An arginine on a helix of the bacterial large ribosomal subunit protein uL30 is the most distinctive residue of this target site, with a long side chain that can both lie against rings and donate hydrogen bonds. The binder is an antibody Fv, whose heavy (HC) and light (LC) chains are each numbered sequentially.

Target sequence: MAEKKKSKLKITLVKSLIGRPETQRRTVRALGLTRMHQTVEQNDVPQIRGMVNRIRHLVKVEEA

Starting design: VH: EVQLQQSGAELVRPGASVKLSCTASGFTFTSHSIHWVKQRPEQGLEWIGRILPKNGNTRYAPKFQDKATITADTSSNTAYLQLSSLTSEDTAVYYCTRYSSNLIFVLDYWGQGTTLTVSS VL: DIQMTQTTSSLSASLGDRVTISCRASQDISKLLNWYQQKPDGTVKLLIYYASDLASGVPSRFSGSGSGTDYSLTISNLEQEDIATYFCQQMYSLPYTFGGGTKLEIK

Structure prediction before any mutation:
């Protein structure tokens, strides 16, 4: 079985959470984002894509 | 003015290998992944895989894992798709396409396609 | 793998018509669905992303809708230049998969 690097997403918080619904704030926290301009890496799996899509207006996402 | 210019049509014999090219212009090549897609009339469009030109990292669909090798040359802004051990099943049109940097999970520009014919 | 199904493989309509092309995913794809237009000469362009958002430069007579597993592309006021094959694509789960395409012809 060919071994390849696991796909990752680099997710950066680029918009303020002030005034945002609690569901969006919880999603941001669940992704490990705690401050503006912080970048986290997450496994590129469907659950993470769904979370990122719900907050796509708050983040910048790069494939890694 | 974003463009992905693909190499010309190829006619090759079974068992050979071929390397198709996709040259980018009008954008920062290292800021986007480049994806390859195969099109056949009966099987439609199939995603082959992608490369991150910045670091050379690749992902492949499982069915192409042993068929395709994707590379990139950042000095020439060119991505390559190499197909090995060619058979008639590899006869297809091959597209390169760009992952958007502004929009997540979107392939926003496509090359013109390269026709590969594998024939005895 | 997520199966994408376009049940209508070919569609014939008249200029000025409104047509709707359906696309069904085998599971919820969270609106991570794109629509592409492939012209007869083989050129492909993005029409719709996130199920409903219009790509830059695409005429407003194109629209997309849907959620969960069921999605559609609507073309209002059909024009000659709309002769093409239309593909949906999910980008929710690897490997990315496409619908079988719907070829649109003008009577």
């Amino acid at each position: 079985m060919a071994e390849k690097k696991k796909s990752k997403l680099k997710i950066t918080l680029v918009k303020s959470l002030i005034g945002r619904p609690e569901t969006q704030r919880r999603t941001v926290r669940a992704l490990g984002l705690t401050r503006m301009h912080q970048t986290v890496e997450q496994n590129d799996v469907p659950q993470i894509r769904g979370m990122v899509n719900r907050i796509r207006h708050l983040v910048k996402v790069e494939e890694a | 003015e974003v463009q992905l210019q693909q190499s010309g049509a190829e006619l090759v014999r079974p068992g050979a290998s071929v390397k198709l090219s996709c040259t980018a212009s009008g954008f920062t090549f290292t800021s986007h992944s480049i994806h390859w897609v195969k099109q056949r009339p009966e099987q439609g469009l199939e995603w082959i895989g992608r490369i991150l030109p910045k670091n050379g990292n690749t992902r492949y669909a499982p069915k192409f894992q042993d068929k395709a090798t994707i590379t990139a040359d950042t000095s020439s802004n060119t991505a390559y798709l190499q197909l090995s051990s060619l058979t008639s099943e590899d006869t297809a049109v091959y597209y390169c396409t760009r992952y958007s940097s502004n929009l997540i999970f979107v392939l926003d520009y496509w090359g013109q396609g390269t026709t590969l014919t594998v024939s005895s | 793998d997520i199966q994408m199904t376009q049940t209508t493989s070919s569609l014939s309509a008249s200029l000025g018509d409104r047509v709707t092309i359906s696309c069904r995913a085998s599971q919820d794809i969270s609106k991570l669905l794109n629509w592409y237009q492939q012209k007869p000469d083989g050129t492909v362009k993005l029409l719709i992303y996130y199920a409903s958002d219009l790509a830059s430069g695409v005429p407003s007579r194109f629209s997309g809708s849907g959620s969960g597993t069921d999605y559609s592309l609507t073309i209002s006021n059909l024009e000659q230049e709309d002769i093409a094959t239309y593909f949906c694509q999910q980008m929710y789960s690897l490997p990315y998969t496409f619908g079988g395409g719907t070829k649109l012809e003008i009577k």

All structures and outcomes here are computed, and no effect on binding has been tested by experiment.

That arginine, target R49, begins among HC F105 and LC L32, M91 and Y96. Target N53 and R56 lie further along the helix, while target E63, on a strand, faces the HC. Each trial is compared with the reference, the best design so far, which at first is the starting design.

## Trial 1: HC 99 and LC 50

What follows from HC Y99H together with LC Y50E?

Prediction: The pair is inferior by the score. In CDR-L2, the glutamate adds a salt bridge to target R56, which the tyrosine lay against, and a hydrogen bond to target N53. However, the CDR-H3 histidine only grazes target E63, and HC F105 loses target L9. The new polar bonds may not repay the lost packing.

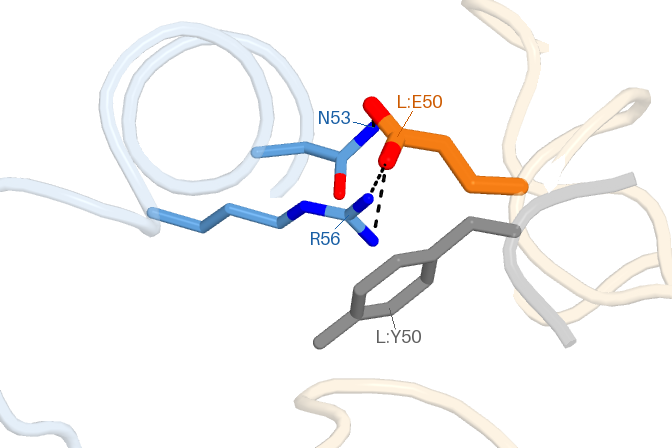
LC Y50E beside target N53 and R56, with the old side chain gray, the new one orange and the target's residues blue. The close-ups each come from a single predicted structure, whose polar contacts are dashed; the text goes by what most predictions agree on, which may be fewer bonds.

## Trial 2: HC 105 and LC 92

How do HC F105N and LC Y92N fare together?

Prediction: They are far inferior by the score, and the binder cannot be placed reliably. HC F105 in CDR-H3 covered target L9, R49 and V52, while LC Y92 in CDR-L3 rested on target P46. Small polar amides probably cannot replace that ring surface, though their separate effects are unknown.

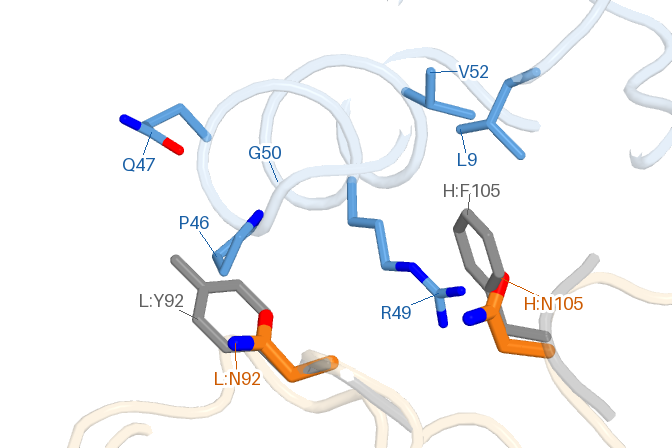
HC F105N and LC Y92N, laid onto the earlier pose, near target L9, P46, R49 and V52.

## Trial 3: HC 52

What does HC L52K do in CDR-H2?

Prediction: By the score, it is inferior. Leucine touched target E63 and A64. Lysine keeps the E63 contact and bonds to that residue's backbone, but forms no salt bridge and loses A64. Compact nonpolar cover may suit this spot better.

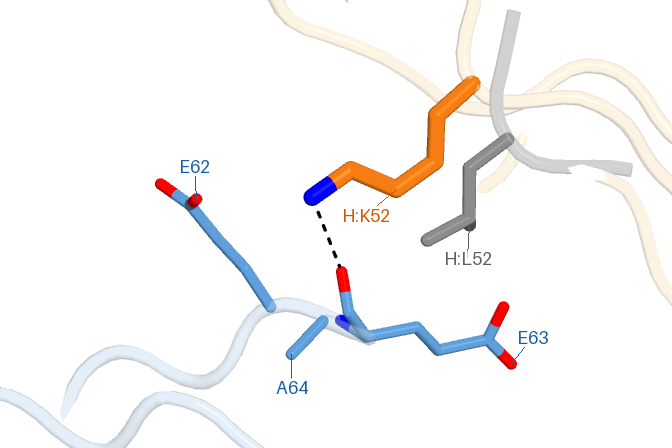
HC L52K beside target E62, E63 and A64.

## Trial 4: LC 50

How does the larger ring of LC Y50W compare?

Prediction: Tryptophan is inferior by the score. It keeps target R56 and reaches target H57, while HC F105 gains target V61. These added contacts leave the decline unexplained.

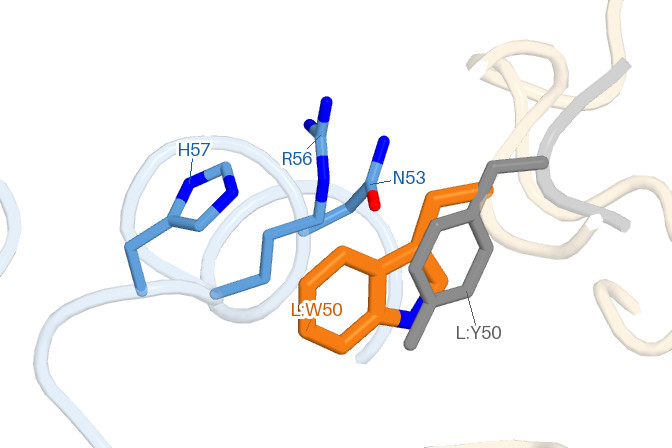
LC Y50W with target N53, R56 and H57.

## Trial 5: HC 35 and HC 50

What happens with HC H35N and HC R50Y?

Prediction: The variant is inferior to the reference by the score. Either residue at HC 35 only brushes target E63. In CDR-H2, tyrosine lies against E63 but gives up the arginine's salt bridge to it and hydrogen bond to target S7. LC Y96 gains a bond to E63, and HC L52 loses contact with it. The missing charge pair is a plausible cause, although it is not isolated.

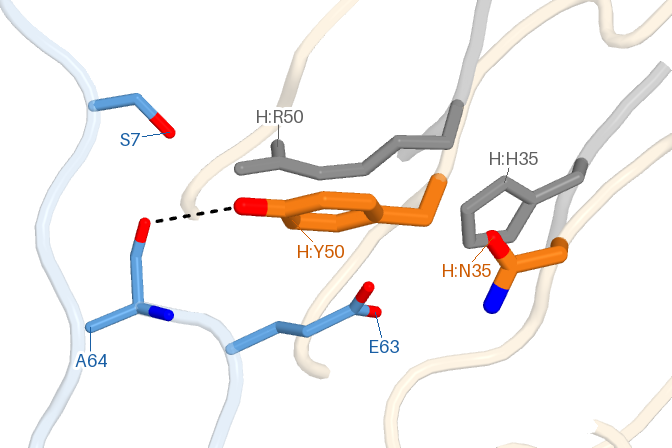
HC R50Y and H35N near target S7, E63 and A64.

## Trial 6: HC 105

What comes of HC F105D, an acid near target R49?

Prediction: The score rates it far inferior, and no dependable pose emerges. Aspartate could in principle pair with the arginine, but it is probably too short and polar to cover target L9 and V52 as the ring did.

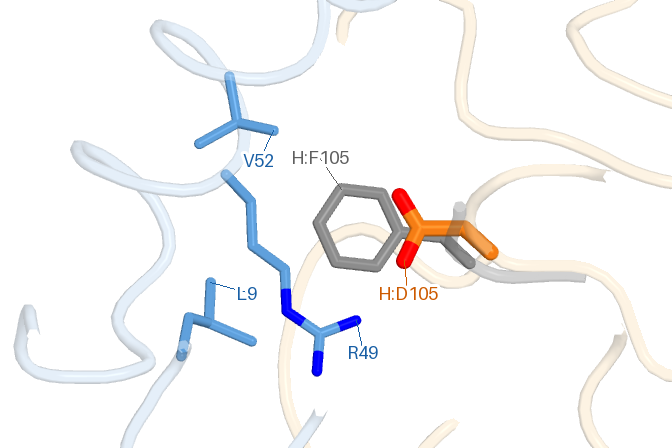
HC F105D, laid onto the earlier pose, with target L9, R49 and V52.

## Trial 7: HC 99

How does HC Y99H fare alone?

Prediction: It is about level by the score, so the reference stays. The contact with target E63 again becomes faint, at little apparent cost. This points to LC Y50E as the likelier source of the decline in trial 1.

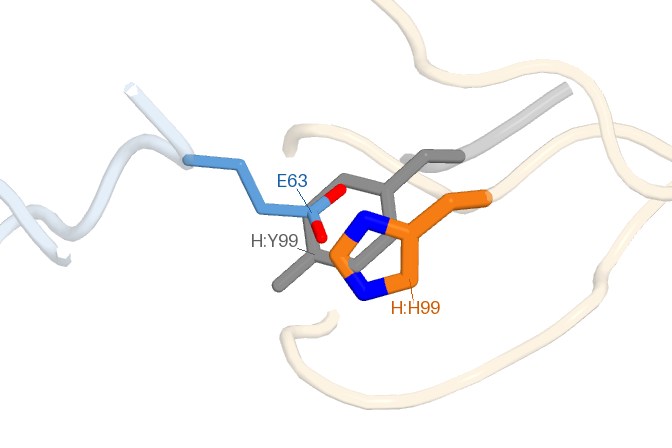
HC Y99H beside target E63.

## Trial 8: LC 50

What is the effect of LC Y50F, which removes a hydroxyl?

Prediction: Phenylalanine is inferior by the score. It still lies against target R56 and also meets target N53. Tyrosine's mix of ring size and polarity may suit this polar surface, but no hydrogen bond from its hydroxyl is seen to explain the preference.

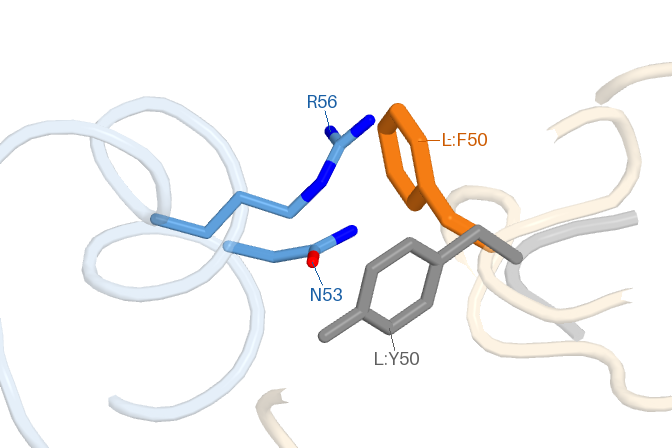
LC Y50F with target N53 and R56.

## Trial 9: HC 33

How does HC S33Y play out in CDR-H1?

Prediction: It is far inferior by the score and leaves the binder's placement uncertain. Serine formed a hydrogen bond with target E63. Tyrosine also has a hydroxyl, but carries it much further out, on a ring that probably crowds the site.

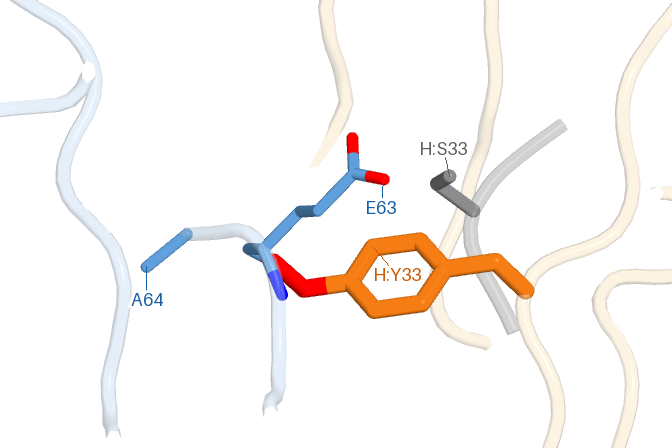
HC S33Y near target E63 and A64.

## Trial 10: LC 91

What does LC M91S do in CDR-L3?

Prediction: Serine is superior by the score, and this design becomes the reference. Both residues bond to target R49 through their backbone, so the contacts do not explain the gain. A smaller side chain may let the neighboring residues settle more easily.

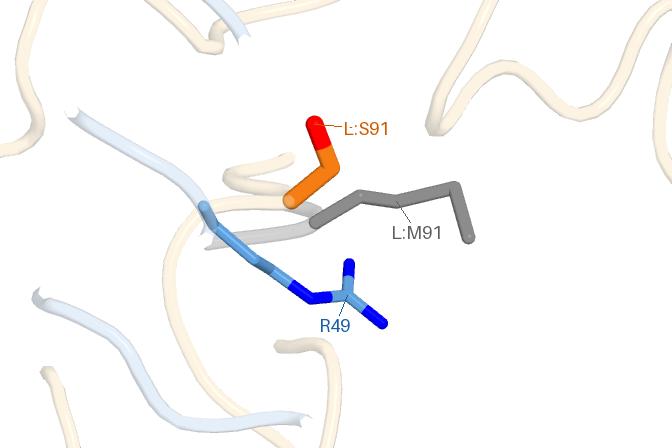
LC M91S beside target R49.

## Trial 11: HC 104

What follows from shortening a CDR-H3 side chain with HC I104V?

Prediction: By the score, valine is inferior. Isoleucine spanned target V52, R56 and V61, whereas valine reaches only V61. The lost packing may contribute, though one edit cannot show that this position needs length.

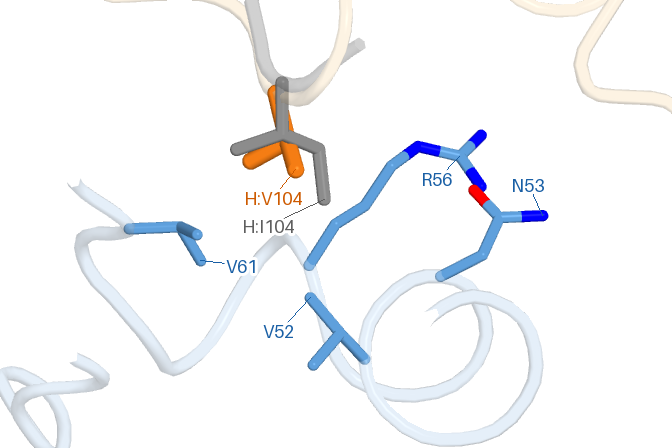
HC I104V with target V52, N53, R56 and V61.

## Trial 12: LC 94

How does LC L94Y fare in CDR-L3?

Prediction: The edit is superior by the score and joins LC S91 in the reference. Leucine only skimmed target D44 and R49. Tyrosine lies against R49 and hydrogen bonds to it, although HC I104 loses target V52. A ring beside the arginine's flat, charged end plausibly helps.

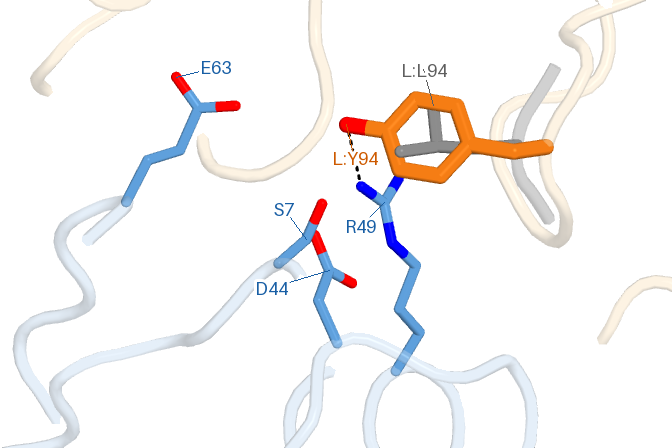
LC L94Y among target S7, D44, R49 and E63.

## Trial 13: HC 105

What happens with the smaller, still nonpolar side chain of HC F105V?

Prediction: Valine is far inferior by the score, with no trustworthy pose. Hydrophobicity alone seems insufficient, as spanning target L9, R49 and V52 probably takes the ring's reach and flat face.

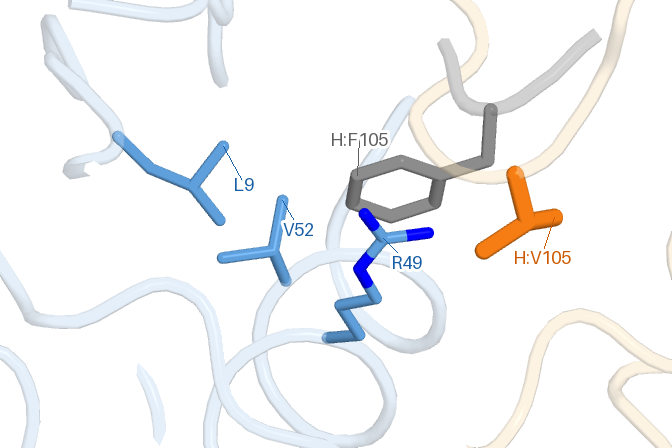
HC F105V near target L9, R49 and V52.

## Trial 14: HC 105

How does the longer acid of HC F105E compare?

Prediction: It is far inferior by the score. Glutamate forms a salt bridge with target R49, but the ring's packing is gone and the binder shifts. HC S33 and Y99 lose target E63, and HC I104 loses target V61. One charge pair apparently cannot hold the original arrangement.

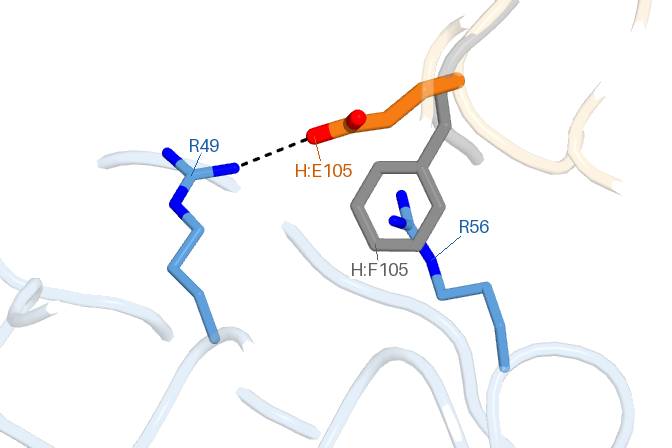
HC F105E with target R49 and R56, the old binder laid onto the new pose.

## Trial 15: HC 104

What does the isomer swap HC I104L bring?

Prediction: The score is essentially unchanged, and isoleucine stays. Leucine keeps target R56 and V61 and regains target V52, suggesting that the V52 contact counts for little here.

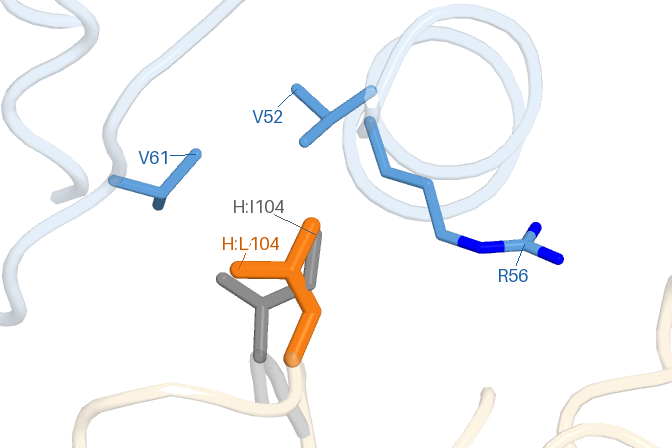
HC I104L with target V52, R56 and V61.

## Trial 16: LC 30

What comes of LC S30K in CDR-L1?

Prediction: Lysine roughly ties with the reference by the score and is not kept. The hydrogen bond to target N53 survives because it comes from the backbone. Elsewhere, HC I104 regains target V52 and LC S93 loses target P46.

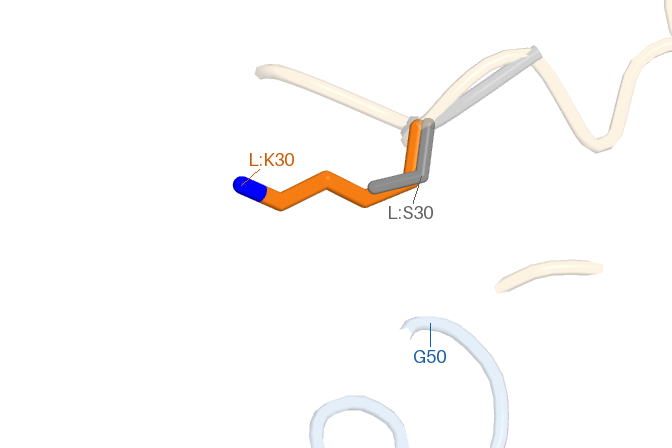
LC S30K near target G50.

## Trial 17: HC 104 and LC 94

How do HC I104P and LC Y94F fare together?

Prediction: The pair is superior by the score, and both edits enter the reference. Proline keeps target V61 but loses target R56, while phenylalanine stays against target R49 without the hydrogen bond. Fewer contacts do not explain a gain, and neither edit can be credited alone. Proline may stiffen CDR-H3 in a way valine cannot, or the ring may sit better without its hydroxyl.

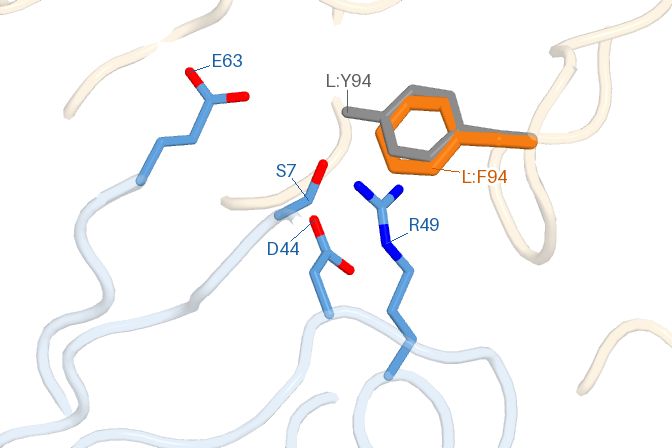
LC Y94F among target S7, D44, R49 and E63.

## Trial 18: HC 103 and LC 31

What is the effect of HC L103K with LC K31N?

Prediction: The variant is comparable by the score, and the reference stands. HC 103 in CDR-H3 has no lasting target contact as either residue, and LC 31 in CDR-L1 only grazes target N53 before and after. Both appear peripheral.

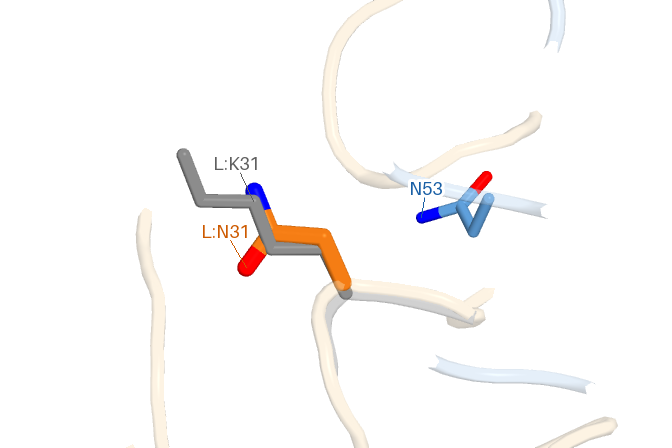
LC K31N beside target N53.

## The final design and its target

The best design comes from trial 17 and carries HC I104P, LC M91S and LC L94F. It is far superior to the start by the score, and its predicted interface is confident.

Final design: VH: EVQLQQSGAELVRPGASVKLSCTASGFTFTSHSIHWVKQRPEQGLEWIGRILPKNGNTRYAPKFQDKATITADTSSNTAYLQLSSLTSEDTAVYYCTRYSSNLPFVLDYWGQGTTLTVSS VL: DIQMTQTTSSLSASLGDRVTISCRASQDISKLLNWYQQKPDGTVKLLIYYASDLASGVPSRFSGSGSGTDYSLTISNLEQEDIATYFCQQSYSFPYTFGGGTKLEIK

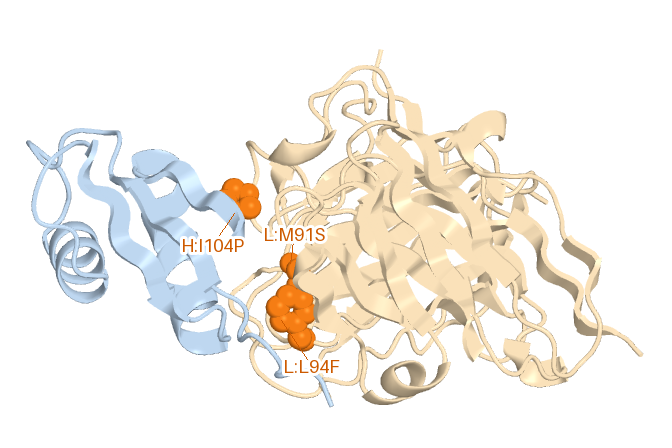
The whole final complex, with the target pale blue, the binder pale orange and side chains that differ from the start as orange spheres.

The predictions favor enclosing target R49 with rings and hydrogen bonds. HC F105 matters most clearly, spanning R49 and the nonpolar target L9 and V52. An aromatic residue at LC 94, tyrosine at LC 96, leucine at LC 32 and the backbone of a small LC S91 complete the enclosure, with LC Y92 against target P46 nearby.

At target E63, they favor a small hydrogen-bond donor at HC 33, leucine at HC 52 and probably the positive charge of HC R50, which also bonds to target S7. At target R56, they favor tyrosine at LC 50, with LC D53 supplying a salt bridge. Proline at HC 104 meets target V61, though it is tested only alongside LC F94.

The predictions disfavor small or acidic residues at HC 105, a bulky ring at HC 33, lysine at HC 52, valine at HC 104 and the tested replacements for LC Y50. Trading a ring for a salt bridge brings no predicted gain at either target arginine.